The starting design was a 94-residue minibinder set against the core-binding (CB) domain-containing protein from Pseudonocardia, lying mainly along the target's helices. The structures here were predicted, and every verdict on binding was computed from them rather than measured.

Target: MNITGTTLGPFVAWLVTRERDEQTRRRHRMVVEHYLVWCRTERVPRHERRARYLAVPPGGITGDHAAEALERFDEFRRIQALTEVADR

Starting binder: HSYLGLGLSKEEMAASAAEIVREYEGVPRFRRLLDRLAAANPDFARFYEAVKAAAEGRPGPLEREVEGMSYDQVLDFFLFLLYVQEDAEDALAQ

Predicted complex (target, then binder):
């Protein structure tokens, strides 16, 4: 799969700088993709999304794997948000 | 793309994309991020124009675009909309 054309391409590229193991990076991407779709399809209120996803991770994802991936995603989003503010 | 254990079809993803655009098009950060990708990616630009038409009550262009797209193409663009929605909500919360 070509990661350069995906919505999460920047996140995956950033993960290369933080996580050496390719399978771990793929797992993080998979969880984040699943989380984003789940939030929309389940219409989970924003402030409940993290806690509810982590309590009952769907599709055989362990709570630890879900927590790790979403922590990386939150870190990426914070860095990206700070960069956007600095440029404006 | 087996990560979608929730079983969404291309058509369901496209309908959800139109809902997202309708809900968030009034948010400047949402529009900026989508416009930026559309400027860099002609396939996304075409999809986004069709989604905007659907959000305005004209679904025909989107139905035609989705018919010609693979599942993975629709998923890629849908995931971008989901990410931008999350990013716009984060910005509003600050």
């Amino acid at each position: 799969m070509n990661i350069t054309g995906t919505t999460l391409g920047p996140f995956v590229a950033w993960l290369v700088t933080r996580e050496r193991d390719e399978q771990t990076r793929r797992r993080h991407r998979m969880v984040v993709e699943h989380y984003l779709v789940w939030c929309r399809t389940e219409r989970v209120p924003r402030h409940e999304r993290r806690a509810r996803y982590l309590a009952v991770p769907p599709g055989g994802i362990t709570g630890d794997h879900a927590a790790e991936a979403l922590e990386r995603f939150d870190e990426f989003r914070r860095i990206q948000a700070l960069t956007e503010v600095a440029d404006r | 793309h087996s990560y979608l254990g929730l079983g969404l079809s291309k058509e369901e993803m496209a309908a959800s994309a139109a809902e997202i655009v309708r809900e968030y098009e009034g948010v400047p950060r949402f529009r900026r991020l989508l416009d930026r990708l559309a400027a860099a990616n002609p396939d996304f630009a075409r999809f986004y124009e069709a989604v905007k038409a659907a959000a305005e009550g004209r679904p025909g262009p989107l139905e035609r675009e989705v018919e010609g797209m693979s599942y993975d193409q629709v998923l890629d663009f849908f995931l971008f909309l989901l990410y931008v929605q999350e990013d716009a909500e984060d910005a509003l919360a600050q």

The binder's fifth helix supplied much of the interface. Its Leu79, Phe80, Leu82 and Tyr83 lay on a largely nonpolar stretch of the target, while its Glu86, Glu89 and Asp90 faced a cluster formed by target Arg46, Arg49 and Arg77. The first helix met target Arg40, the second reached target Glu84, and the N-terminal loop touched target Met30, Val37 and Thr41. Each mutant was compared with the template, the best design up to that point.

I20K was predicted to be strongly deleterious. Ile20, in the first helix, had rested against target Arg40, and with lysine there the binder could not be placed with confidence. A positive charge beside that arginine was probably a poor substitute for a nonpolar neighbour.

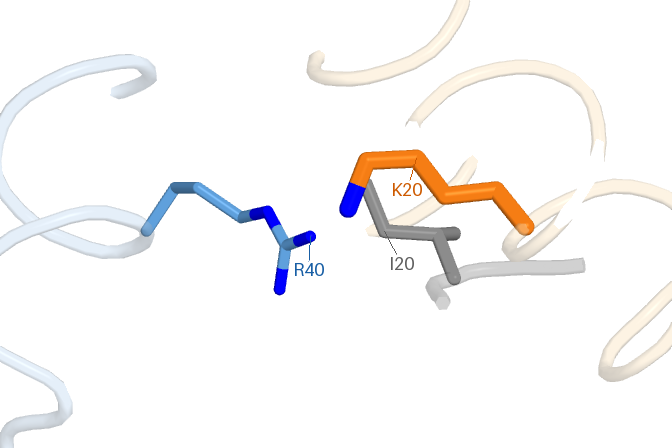
I20K beside target Arg40, with the old side chain in gray, the new one in orange and the target's residues in blue. Here and below, any dashes link polar atoms that lie close in one sampled model; a bond that most other predictions lack is treated as absent in the text.

Together, L82I and E89L were predicted to be neutral. Isoleucine kept the leucine's contacts with target Leu36, Val37 and Arg40. Leu89 gave up a salt bridge to target Arg49 and leaned on Arg46 instead, so that bridge appeared dispensable.

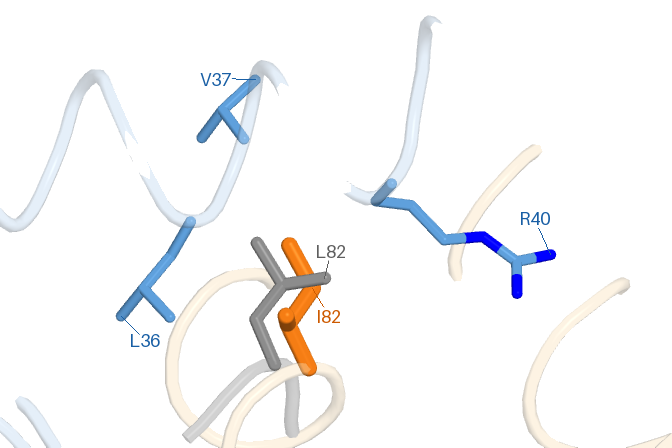
L82I with target Leu36, Val37 and Arg40.

Y3E left the modelled interaction about as strong as before. The tyrosine, in the N-terminal loop, had touched target Met30, whereas glutamate found no lasting partner. The ring's contact seemed to count for little.

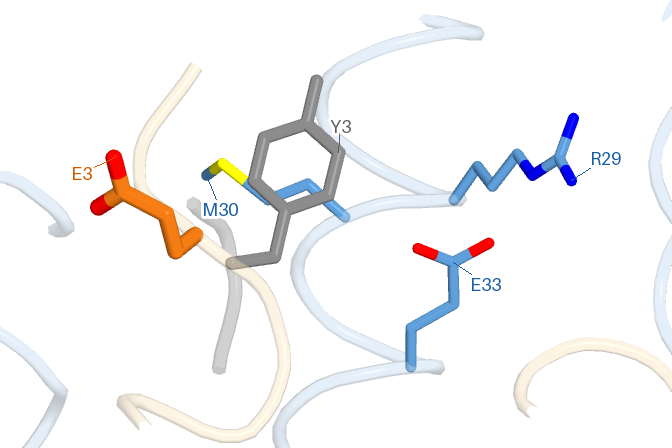
Y3E near target Arg29, Met30 and Glu33.

In the same loop, L6R was predicted to be harmless, with no real gain. Leucine had lain against target Val37, and arginine settled against His34 instead, apparently an even trade.

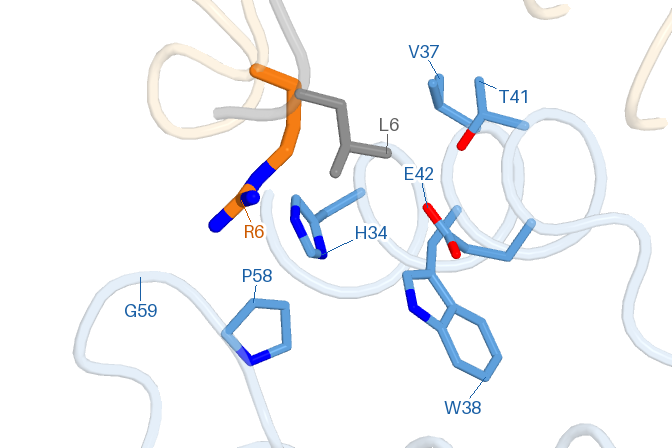
L6R among target residues including His34, Val37 and Trp38.

E89D was also predicted to be neutral. Although shorter by one carbon, aspartate still formed the salt bridge to target Arg49. The starting design remained the template.

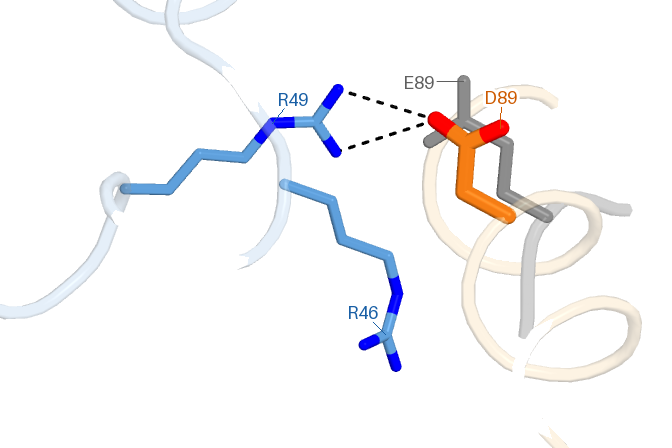
E89D with target Arg46 and Arg49.

With E86M, the modelled interaction got much stronger. Glu86 had formed salt bridges with target Arg46, Arg49 and Arg77, while methionine nestled against Tyr35, Leu36 and Arg77. Binder Leu79 also gained contact with target Leu36. The likely lesson was that this site, though ringed with positive charge, had a nonpolar floor. A flexible, uncharged side chain could cover it without the cost of stripping water from a carboxylate. This mutant became the template.

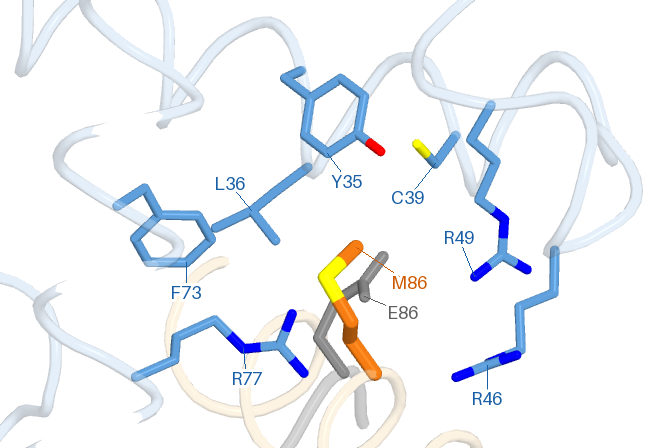
E86M with target Tyr35, Leu36, Cys39, Phe73, Arg46, Arg49 and Arg77.

E23H weakened the modelled interaction. In the template, this first-helix glutamate paired with target Arg40 and Arg43, and histidine made no persistent contact. These arginines seemed to need an acidic partner here.

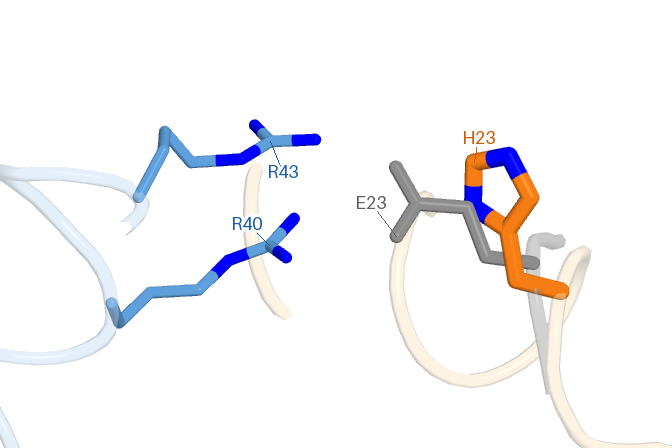
E23H with target Arg40 and Arg43.

The pair L33Q and E89Q was predicted to be beneficial. In the second helix, Leu33 had only grazed target Glu84, and glutamine rested against it, plausibly a better polar match. Gln89 exchanged the bridge to target Arg49 for contact with Arg46. Meanwhile, binder Asp90 picked up a bridge to Arg49, and Met86 extended its contacts to target Cys39 and Arg49. Neither edit was tried alone, so the credit could not be divided, and both were carried into the template.

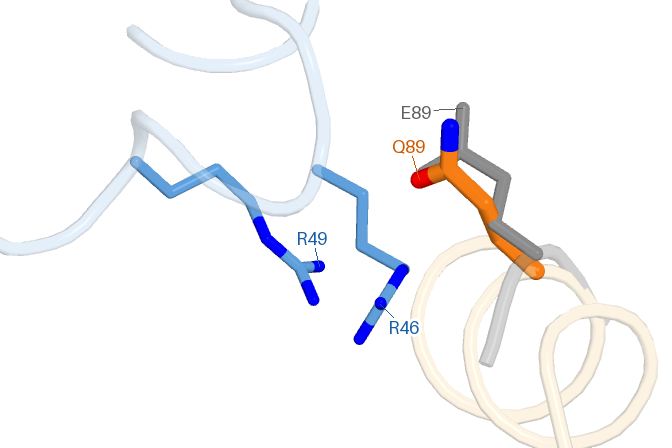
E89Q with target Arg46 and Arg49.

Q85E made no appreciable difference to the modelled interaction. Gln85, in the fifth helix, had hardly reached target Arg40, and glutamate formed a salt bridge with it. That arginine already had acidic partners in the first helix, which may explain why another added so little.

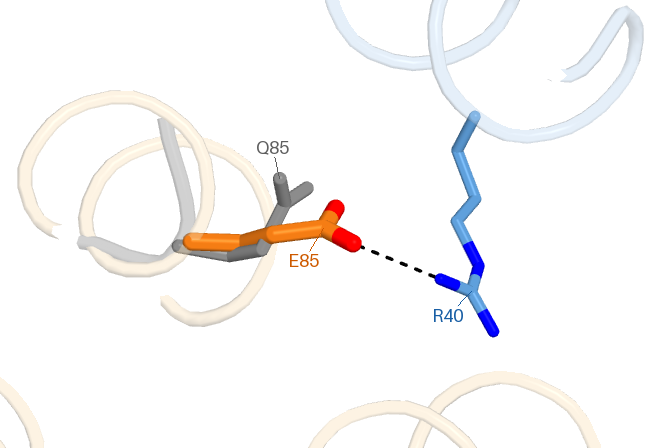
Q85E with target Arg40.

Combining Y83S with D87N was predicted to be harmful. The tyrosine ring had fitted against target Leu8, Phe73 and Phe76, whereas the small serine only brushed Leu8 and Leu36. Asp87 had scarcely met target Arg77, and asparagine hydrogen-bonded to Arg77 and Gln80. Those new bonds probably could not make up for the vacated aromatic site, although the edits were not separated.

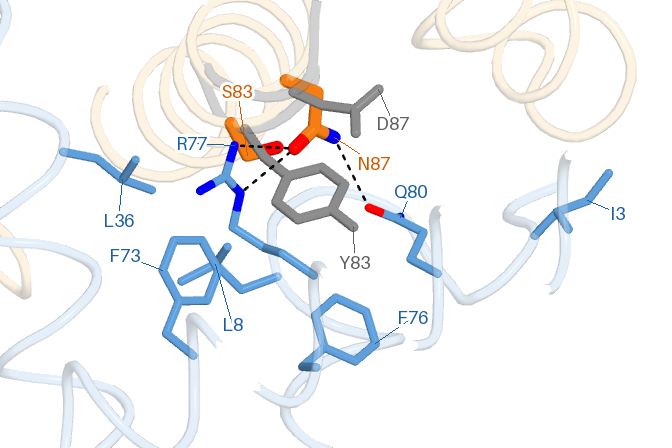
Y83S and D87N among target residues including Leu8, Phe73, Phe76, Arg77 and Gln80.

Y3F with Y83F was predicted to be neutral. The ring at binder position 3 moved from target Met30 to His34. Phe83 lost touch with target Leu8 but stayed against Phe73 and Phe76, suggesting that the ring mattered more there than the hydroxyl.

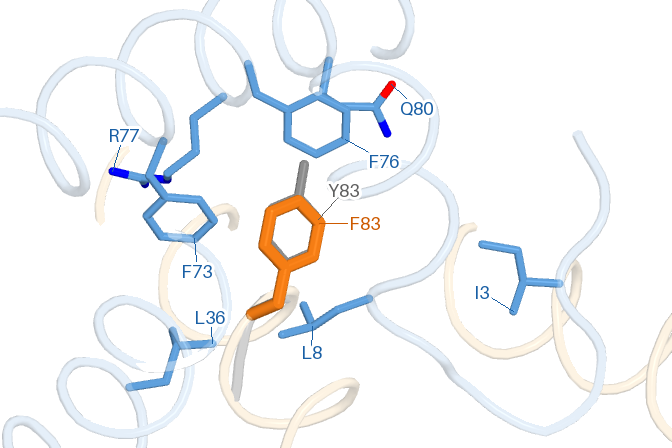
Y83F among target residues including Leu8, Phe73 and Phe76.

For D90N, the prediction was strongly deleterious. Asp90 had bridged target Arg46, Arg49 and Arg77, while asparagine made only glancing contact with Arg46 and Arg77. The side chains are almost the same size, which pointed to charge as the cause. With positions 86 and 89 now uncharged, Asp90 had been the remaining salt-bridge partner for this cluster.

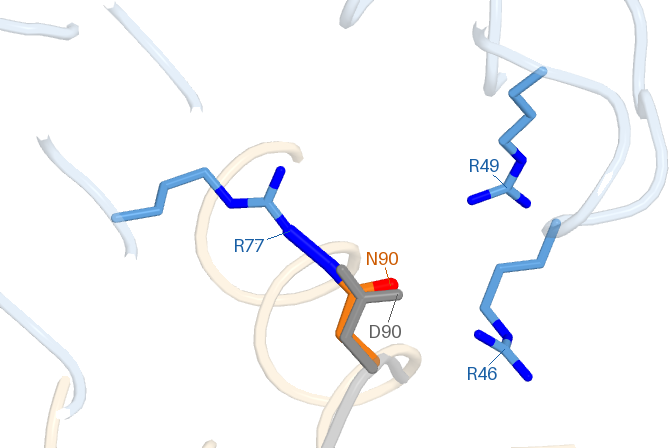
D90N with target Arg46, Arg49 and Arg77.

The modelled interaction got far weaker with Q33H and L82W together. Gln33 had touched target Glu84, and Leu82 had sat against Leu36, Val37 and Arg40, but the mutant yielded no reliable binding arrangement. Tryptophan may have been too bulky for a site that accepted isoleucine, though the histidine could also have contributed.

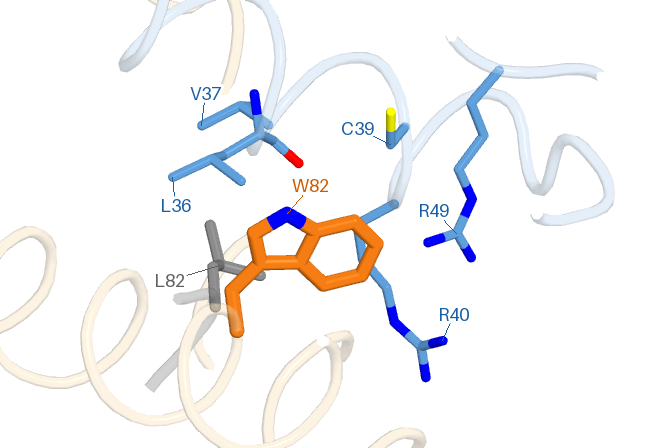
L82W with target Leu36, Val37, Cys39, Arg40 and Arg49.

H1Q paired with D87N was predicted to be neutral. Neither histidine nor glutamine at the binder's N-terminus engaged the target steadily, while Asn87 turned a marginal contact with target Arg77 into a hydrogen bond. Since D87N was tolerated here, Y83S became the likelier cause of the earlier pair's decline.

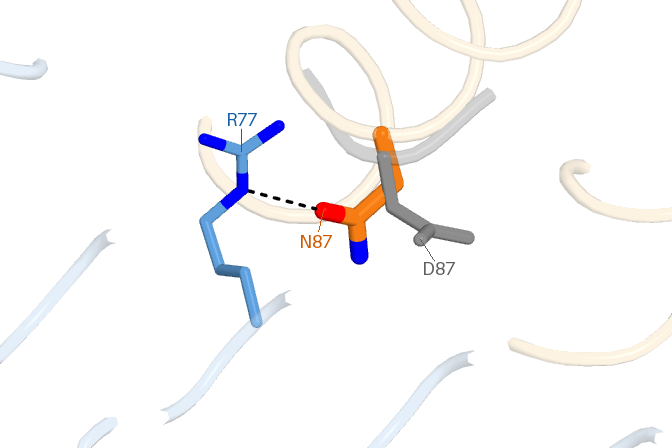
D87N with target Arg77.

L79K was predicted to be deleterious. The leucine had lain against target Leu8, Glu33 and Leu36. Lysine touched Thr7 and formed a salt bridge with Glu33, but let go of both target leucines. The new ion pair was apparently worth less than the nonpolar packing it replaced.

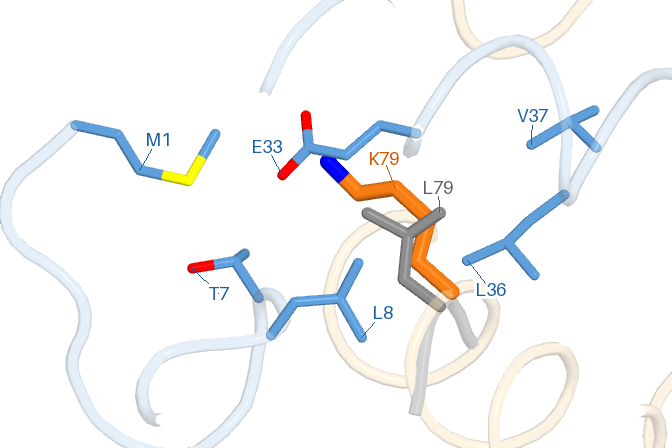
L79K among target residues including Thr7, Leu8, Glu33 and Leu36.

Y3F combined with L75F left the modelled interaction essentially unchanged. Phe3 kept the tyrosine's contact with target Met30 and added His34 and Pro58. In the fifth helix, Leu75 had had no regular partner, while phenylalanine reached target Glu33 and Val37. The contacts did not explain why this extra packing brought no gain.

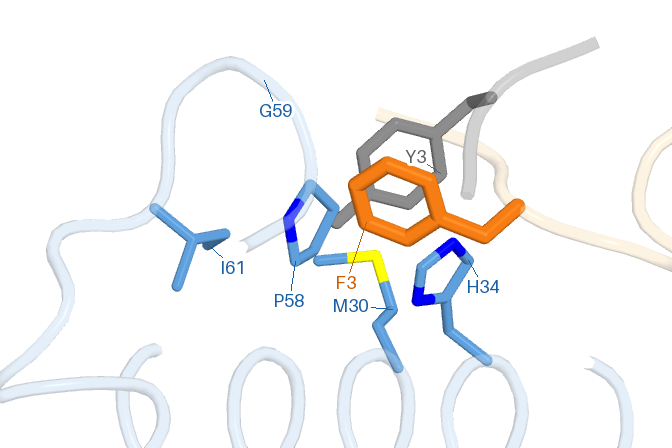
Y3F with target Met30, His34, Pro58, Gly59 and Ile61.

The best design overall carried L33Q, E86M and E89Q. Its interface was modelled with confidence, and it was predicted to bind much more strongly than the starting design.

Final binder: HSYLGLGLSKEEMAASAAEIVREYEGVPRFRRQLDRLAAANPDFARFYEAVKAAAEGRPGPLEREVEGMSYDQVLDFFLFLLYVQMDAQDALAQ

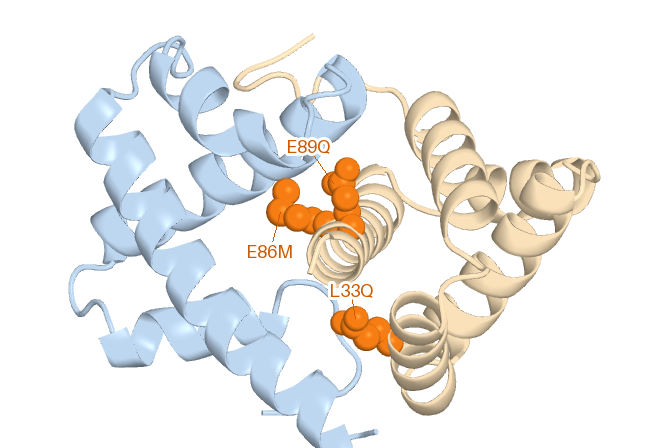
The final complex, with the target in pale blue, the binder in pale orange and the side chains that differ from the start as orange spheres.

For this target, the predictions favored a nonpolar strip along the binder's fifth helix, flanked by well-placed acids. The strip had leucine at 79 against target Leu8 and Leu36, leucine or isoleucine at 82 against Leu36 and Val37, an aromatic ring at 83 against Phe73 and Phe76, and methionine at 86 reaching Tyr35 and Leu36. The favored acids were binder Asp90, facing target Arg46, Arg49 and Arg77, and binder Glu23, facing Arg40, with nonpolar Ile20 alongside. Glutamines at binder positions 33 and 89 helped as a pair, while the edits tried in the N-terminal loop and at 85 changed little.

The predictions argued against lysine at 20 or 79, against removing the charge at 23 or 90 and, less certainly, against a tiny side chain at 83 or a very bulky one at 82. They also gave no reason to chase every possible salt bridge: where a binder side chain could reach the target's nonpolar surface, as at 79 and 86, packing against it was favored over pairing with a nearby charge.